A tryptophan, with its broad indole ring, is the most distinctive residue at this site on a SnoaL-like domain-containing protein from Mycobacteriaceae. It lies in a loop of the target, and other loops, strands and a stretch of helix complete the surface. The binder is an 89-residue minibinder that faces this surface with two helices.

Target sequence: MRPSGRDGRGEEVASDAMPSQEAITQTVNSYLTHVANGATDEIVNLYSADATIEDPAGSEVRRGQDAVREFYTAFQDAKKDTELAEVRVGGNEAAFYWHLTLDAGDTRTRISPISLMTFDDDAKITSMRAFWGPSDVRVL

Starting binder sequence: SKARKKRTAEEEKAYQEMLKELEKQFDELVKLKKKVVKKAKESGGNIENDGDFKKFKELKATVIILMGFLEQDDEPPVKRLRRILKALQ

All structures and effects described here are computed, and none has been confirmed by experiment. Each mutant is built on and compared with the template, meaning the best design so far, which at first is the starting binder.

A3E changes binder Ala3, a loop residue near the N-terminus with no consistent contact with the target. The mutation is predicted to be neutral. Glu3 also stays clear of the target, so its charge probably has nothing to act on, and the template stands.

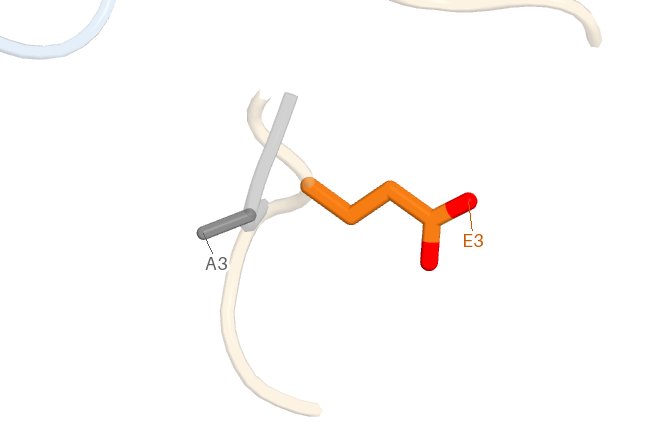
A3E is shown with the old side chain in gray and the new one in orange, while target residues, blue in the close-ups, are too distant to appear. Each close-up shows one of several predicted models, with close polar atoms joined by dashes; the text counts only contacts that most of the models share.

A61V adds two methyl groups to binder Ala61, which sits in helix 2 against target Phe75 and Ala78. Predicted binding is weaker, and alanine stays. Val61 touches the same partners, and binder Met18 even gains contact with target Val137. A likely explanation is that the helix passes too close to the target here to fit a branched side chain comfortably.

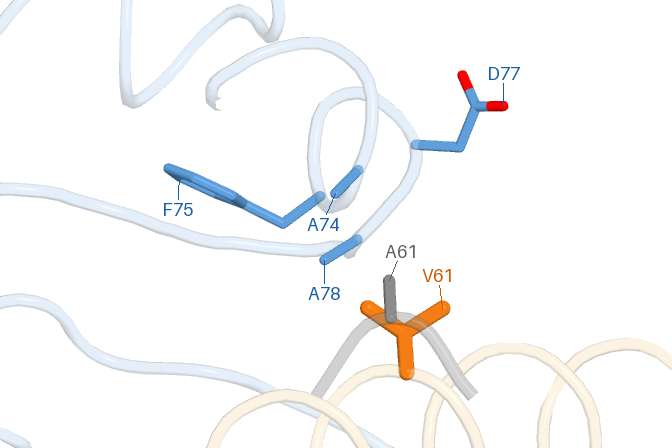
A61V is shown with target Ala74, Phe75, Asp77 and Ala78.

A61Q replaces the same alanine, beside target Phe75 and Ala78, with a longer, flexible amide. This is expected to reduce affinity sharply and is not kept. Gln61 retains Ala78 but loses Phe75, and binder Glu58 parts from target Lys79. The added length may be pushing the surfaces apart, although polarity could also contribute.

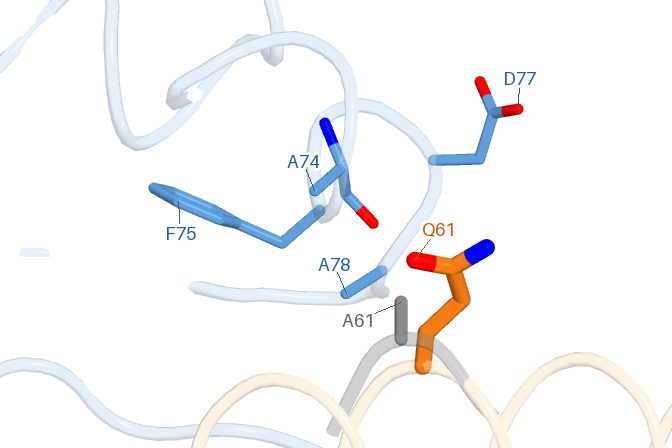
Target Ala74, Phe75, Asp77 and Ala78 are drawn around A61Q.

In helix 1, binder Tyr15 rests on target Pro134, and Y15L exchanges its aromatic ring for an aliphatic group. Predicted binding is essentially unchanged, so the template keeps tyrosine. Leu15 still meets the proline, which suggests that nonpolar surface is sufficient here without a ring or hydroxyl.

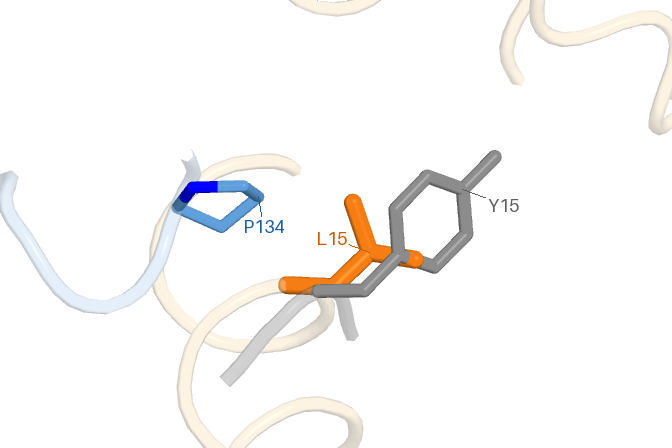
Y15L appears beside target Pro134.

E58H puts an imidazole in place of the carboxylate of binder Glu58, a helix 2 residue lying against target Lys79. The predicted effect is neutral, and Glu58 remains. His58 keeps the lysine contact, while binder Glu28 comes near the like charge of target Asp106. An acid next to a lysine can look important, but the negative charge at position 58 appears dispensable.

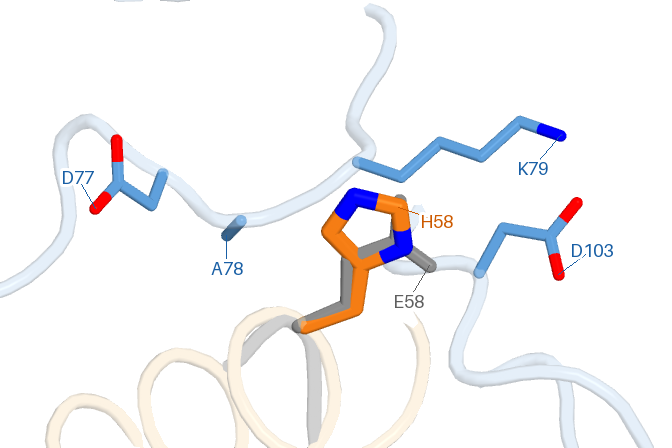
E58H is shown with target Asp77, Ala78, Lys79 and Asp103.

A61M introduces a long, unbranched, nonpolar side chain where binder Ala61 meets target Phe75 and Ala78. The mutation is predicted to be strongly deleterious and is dropped. Met61 touches Ala78 but not Phe75, and a new contact between binder Glu58 and target Ala104 does not compensate. Since methionine and glutamine fare alike, size is a more probable cause than polarity.

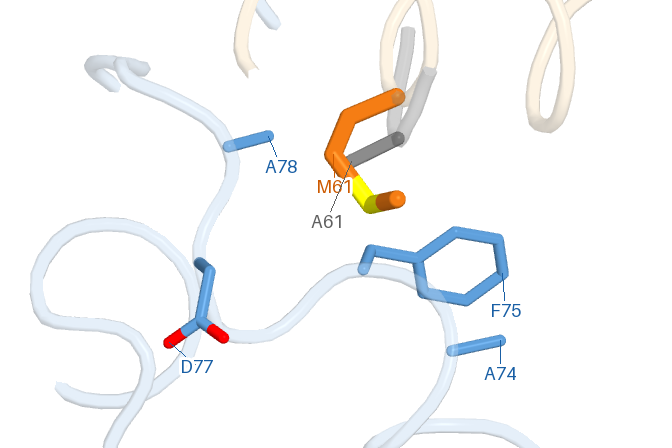
A61M appears with target Ala74, Phe75, Asp77 and Ala78.

Farther along helix 2, binder Phe69 lies against target loop residues Pro56, Trp132, Gly133 and Pro134. F69L substitutes a smaller hydrophobic side chain. Predicted binding is improved, and this mutant becomes the template. Leu69 keeps all of those partners, and binder Met18 now reaches target Val137. Leucine may fit among the rigid proline and tryptophan rings more easily than a flat phenyl group does, letting the neighboring helix settle too.

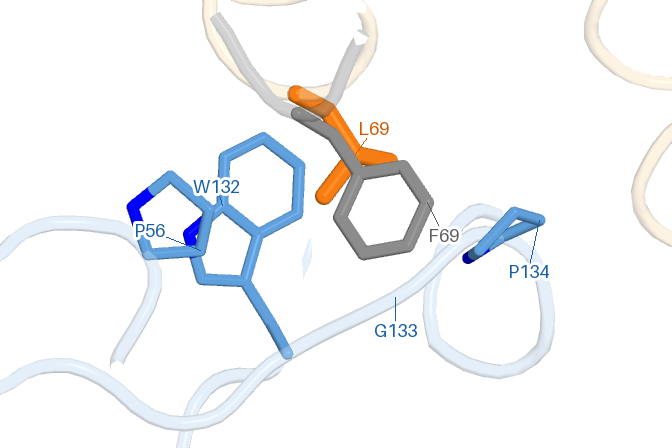
F69L is shown among target Pro56, Trp132, Gly133 and Pro134.

With Leu69 carried forward, M18L alters binder Met18 in helix 1, which spans target Pro134 and Val137. It is expected to neither help nor hurt, and methionine is retained. The shorter Leu18 touches only Pro134, so the reach to Val137 seems to count for little on its own.

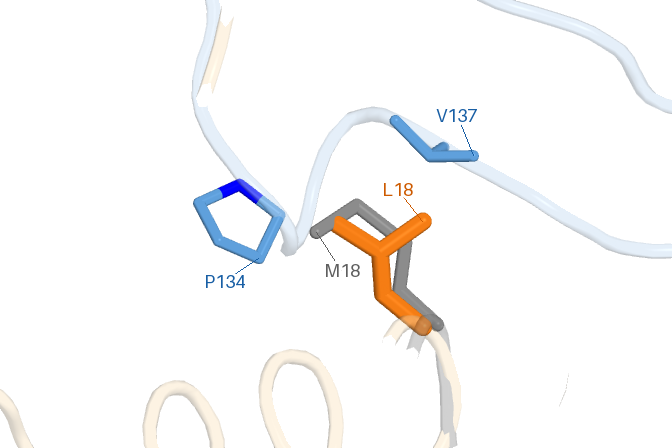
Target Pro134 and Val137 are drawn beside M18L.

In the current template, binder Glu21 of helix 1 hydrogen bonds to target Thr107 and lies against both that residue and Val139. E21I makes the position nonpolar. The mutation is predicted to be neutral and is not adopted. Ile21 keeps only Val139, and binder Met18 loses target Val137. The hydrogen bond may be worth little, as is common where water can satisfy the same groups.

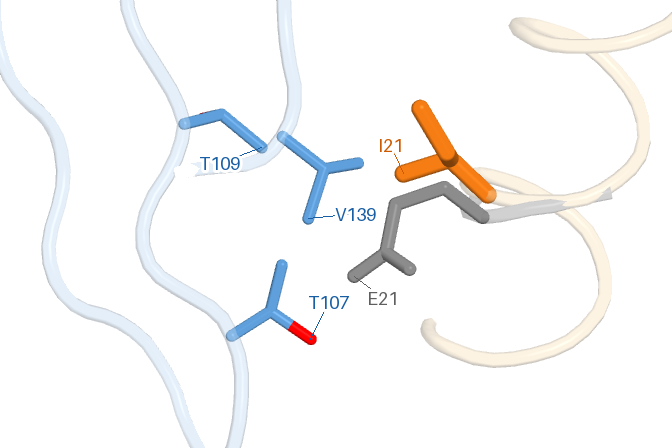
E21I is shown with target Thr107, Thr109 and Val139.

I65V removes one carbon from binder Ile65, which projects from helix 2 onto target Phe75 and Leu102. Predicted binding stays about the same, and the template keeps isoleucine. Val65 holds both contacts, so a slightly smaller hydrocarbon apparently covers this nonpolar patch adequately.

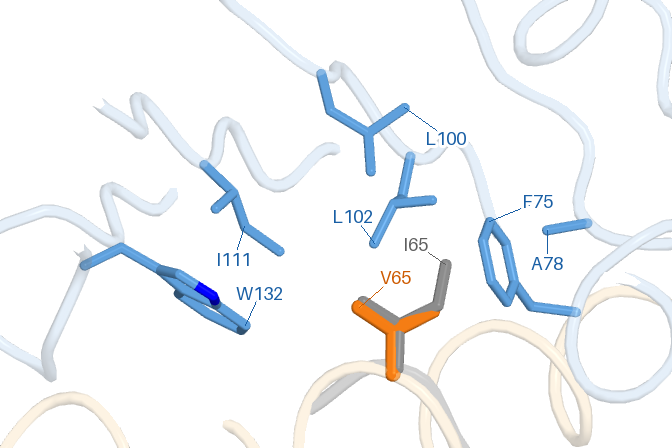
I65V appears with target Phe75, Ala78, Leu100, Leu102, Ile111 and Trp132.

E21D shortens binder Glu21, the neighbor of target Thr107 and Val139, while preserving its charge. No appreciable change in affinity is expected, and Glu21 stays. Asp21 contacts Val139 but gives up Thr107, hydrogen bond included, which again suggests that this bond is optional.

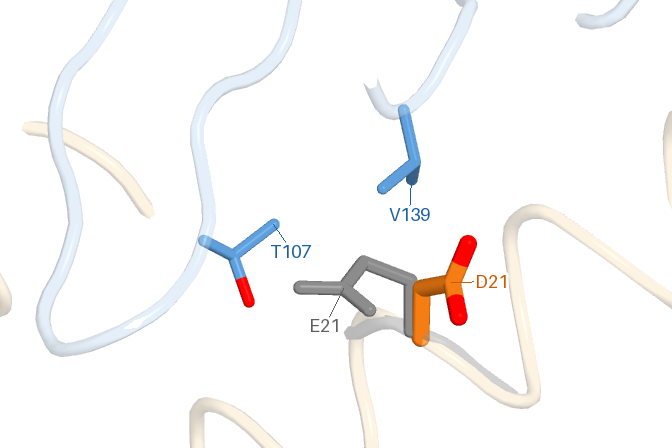
E21D is drawn next to target Thr107 and Val139.

I65T places a small, hydroxyl-bearing side chain where binder Ile65 contacts target Phe75 and Leu102. Predicted binding is much weaker, so the mutant is set aside. Thr65 keeps Leu102 but loses Phe75. Elsewhere, binder Leu66 gains target Thr109 and binder Glu21 loses its hydrogen bond to target Thr107. Threonine is nearly the same size and shape as the tolerated valine, so the likely cost is putting a polar hydroxyl against a hydrophobic surface.

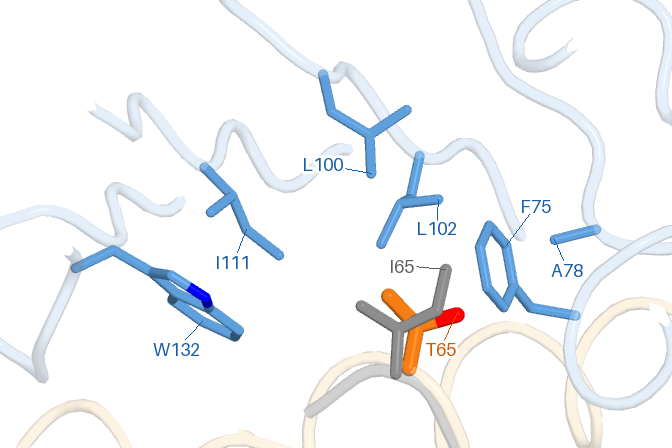
Target Phe75, Ala78, Leu100, Leu102, Ile111 and Trp132 are shown around I65T.

K2S removes the positive charge of binder Lys2, in the N-terminal loop, which has no lasting contact with the target. Predicted binding is unchanged, as is the template. Ser2 finds no steady partner either, consistent with this end of the chain lying outside the interface.

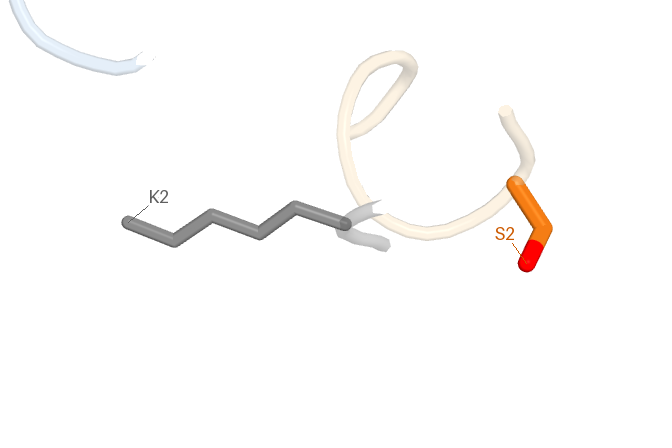
K2S is shown with the old binder superimposed on the new pose and no target residue near enough to draw.

M18I brings a beta-branched side chain to the place where binder Met18 touches target Pro134 and Val137. This mutation is expected to hurt and is not carried forward. Ile18 keeps both partners, but in helix 2, binder Leu66 loses target Val137 and binder Leu69 loses target Pro56. Because its isomer leucine is tolerated, branching close to the backbone may be what disturbs the nearby packing.

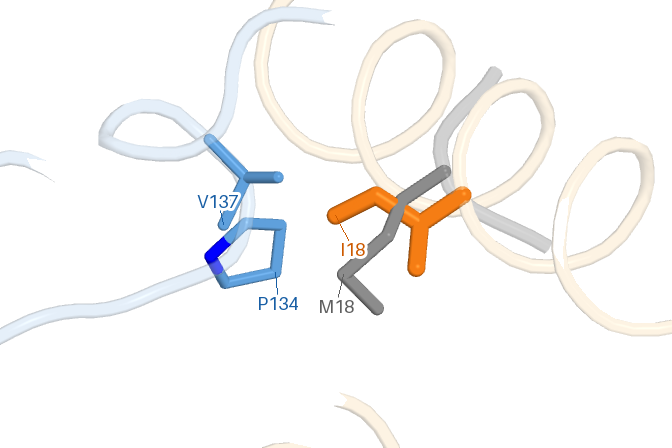
M18I appears with target Pro134 and Val137.

Binder Leu59 in helix 2 leans on target Ala104, and L59I moves its branch point without changing its size. The predicted effect is neutral, leaving leucine in place. Ile59 touches target Gly105 as well as Ala104, a reminder that an extra contact need not improve a design.

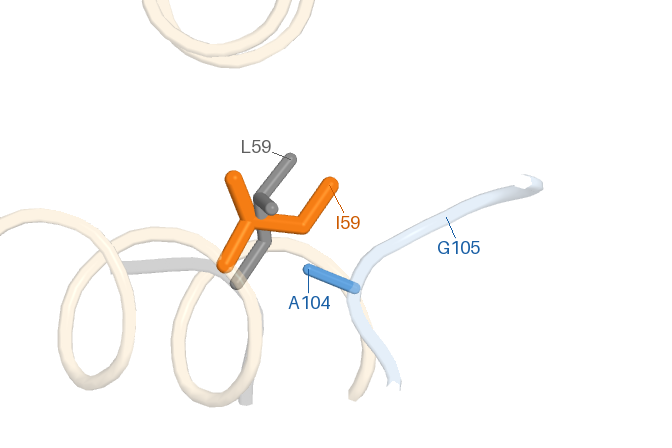
L59I is shown beside target Ala104 and Gly105.

L59F replaces the same leucine, next to target Ala104, with a larger aromatic residue. Predicted binding is reduced, and Leu59 again stays. Like isoleucine, Phe59 contacts target Ala104 and Gly105, but here binder Leu66 loses target Val137. The bulky ring may shift helix 2 enough to loosen packing two turns away.

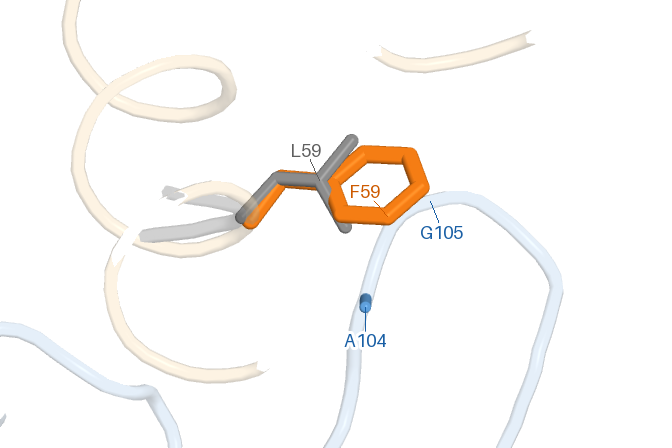
Target Ala104 and Gly105 are drawn with L59F.

A61G removes the methyl group of binder Ala61, which in this template touches target Phe75, Asp77 and Ala78. The mutation is expected to enhance affinity, and it joins Leu69 in a new template. Gly61 only grazes target Ala74, Phe75 and Ala78, but binder Lys57 now meets target Asp77, and binder Thr62 hydrogen bonds to the backbone of target Asp103. Glycine usually costs a helix some stability. Here it probably allows a closer approach, from which its neighbors benefit.

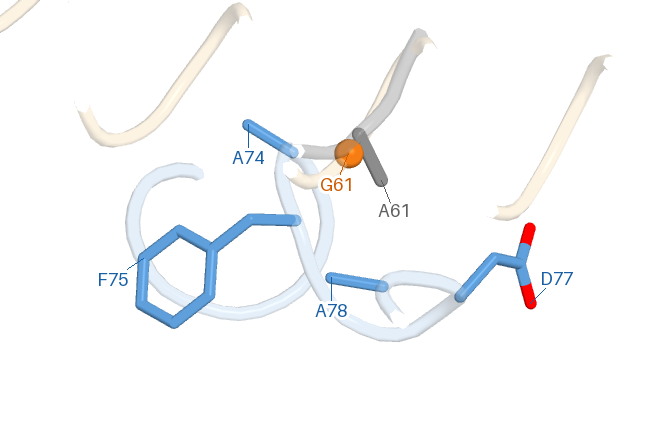
A61G is shown with target Ala74, Phe75, Asp77 and Ala78.

G61L installs a large hydrophobic side chain where binder Gly61 lightly brushes target Ala74, Phe75 and Ala78. Predicted binding is far weaker, so glycine is retained. Leu61 contacts target Asp77 and Ala78 but not Phe75, and the interface rearranges. Binder Gln25 trades contact with target Ala104 for a hydrogen bond to target Thr109, while binder Lys55 and Glu58 reach target Gly105 and Ala104, respectively. Binder Glu21 loses its hydrogen bond to target Thr107, and binder Lys57 leaves target Asp77. As with the other large residues here, the side chain seems to act as a wedge.

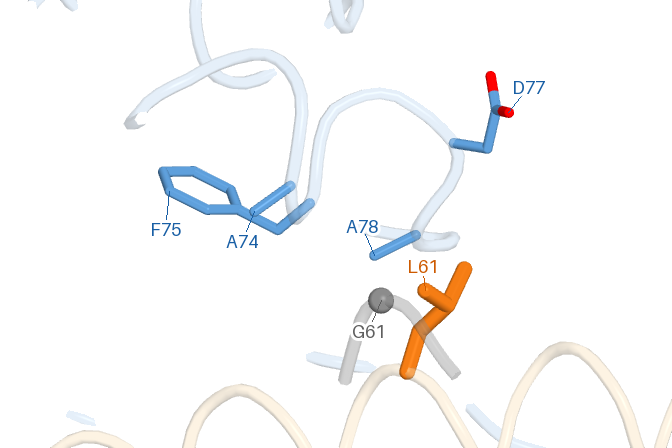
G61L appears among target Ala74, Phe75, Asp77 and Ala78.

E21V puts a short hydrocarbon in place of binder Glu21, which hydrogen bonds to target Thr107 and touches Val139. It is predicted to be neutral, and the template stands. Val21 only skims target Thr107, Thr109 and Val139. Binder Ile65 gains target Trp132, while binder Met18 and Gln25 lose target Val137 and Ala104, respectively. The hydrogen bond from binder Thr62 to target Asp103 also disappears, which suggests that this bond alone does not explain the predicted benefit of Gly61.

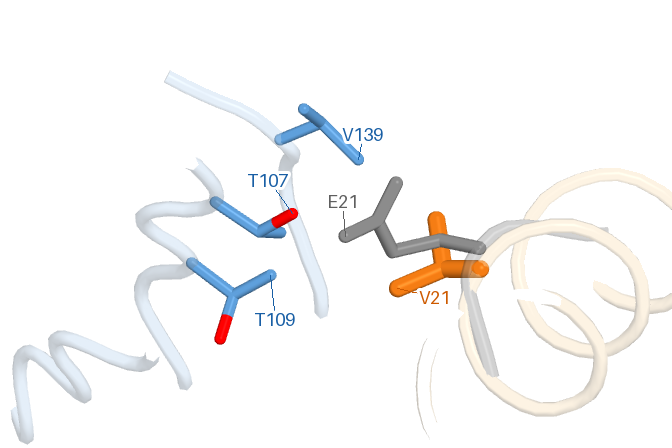
E21V is drawn with target Thr107, Thr109 and Val139.

The best design of the series carries F69L and A61G. Its predicted binding is much stronger than that of the starting binder, and its interface is modelled with confidence.

Final binder sequence: SKARKKRTAEEEKAYQEMLKELEKQFDELVKLKKKVVKKAKESGGNIENDGDFKKFKELKGTVIILMGLLEQDDEPPVKRLRRILKALQ

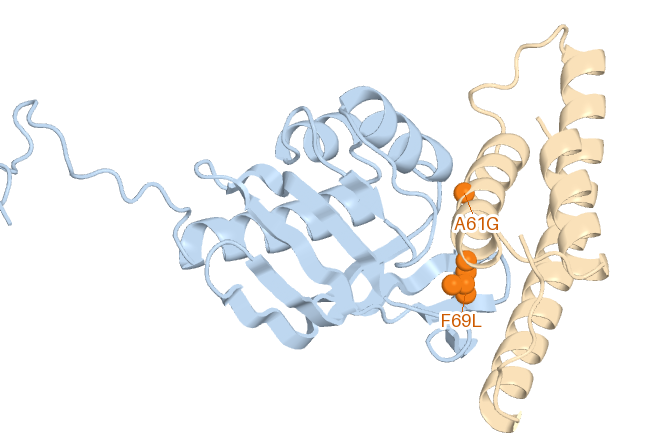
The whole final complex is shown with the target in pale blue, the binder in pale orange and the side chains that differ from the start as orange spheres.

The predictions favor a binder whose helix 2 lies close to the target and presents moderately sized nonpolar side chains. Binder position 61, opposite target Phe75 and Ala78, should be as small as possible: glycine ranks above alanine, valine below it, and glutamine, methionine and leucine fare far worse. Position 65 calls for isoleucine or valine against target Phe75 and Leu102, with polar threonine to be avoided. Every large predicted loss coincides with one of these two positions losing touch with Phe75. At position 69, leucine is preferred to phenylalanine against target Pro56, Trp132, Gly133 and Pro134. Binder Thr62, Ile64 and Leu66 extend this face over target Leu102, Ala74, Ile111 and Val137, although their own preferences are untested.

Around that core, the predictions favor methionine or leucine over isoleucine at binder position 18, and leucine or isoleucine over phenylalanine at position 59. Positions 15, 21 and 58 and the N-terminal loop accept the mutations tried with little predicted effect. Overall, the modelled interface appears to depend on close hydrophobic fit more than on any single hydrogen bond or charge, so the main things to avoid are bulk where helix 2 approaches the target and polarity against the patch around target Phe75.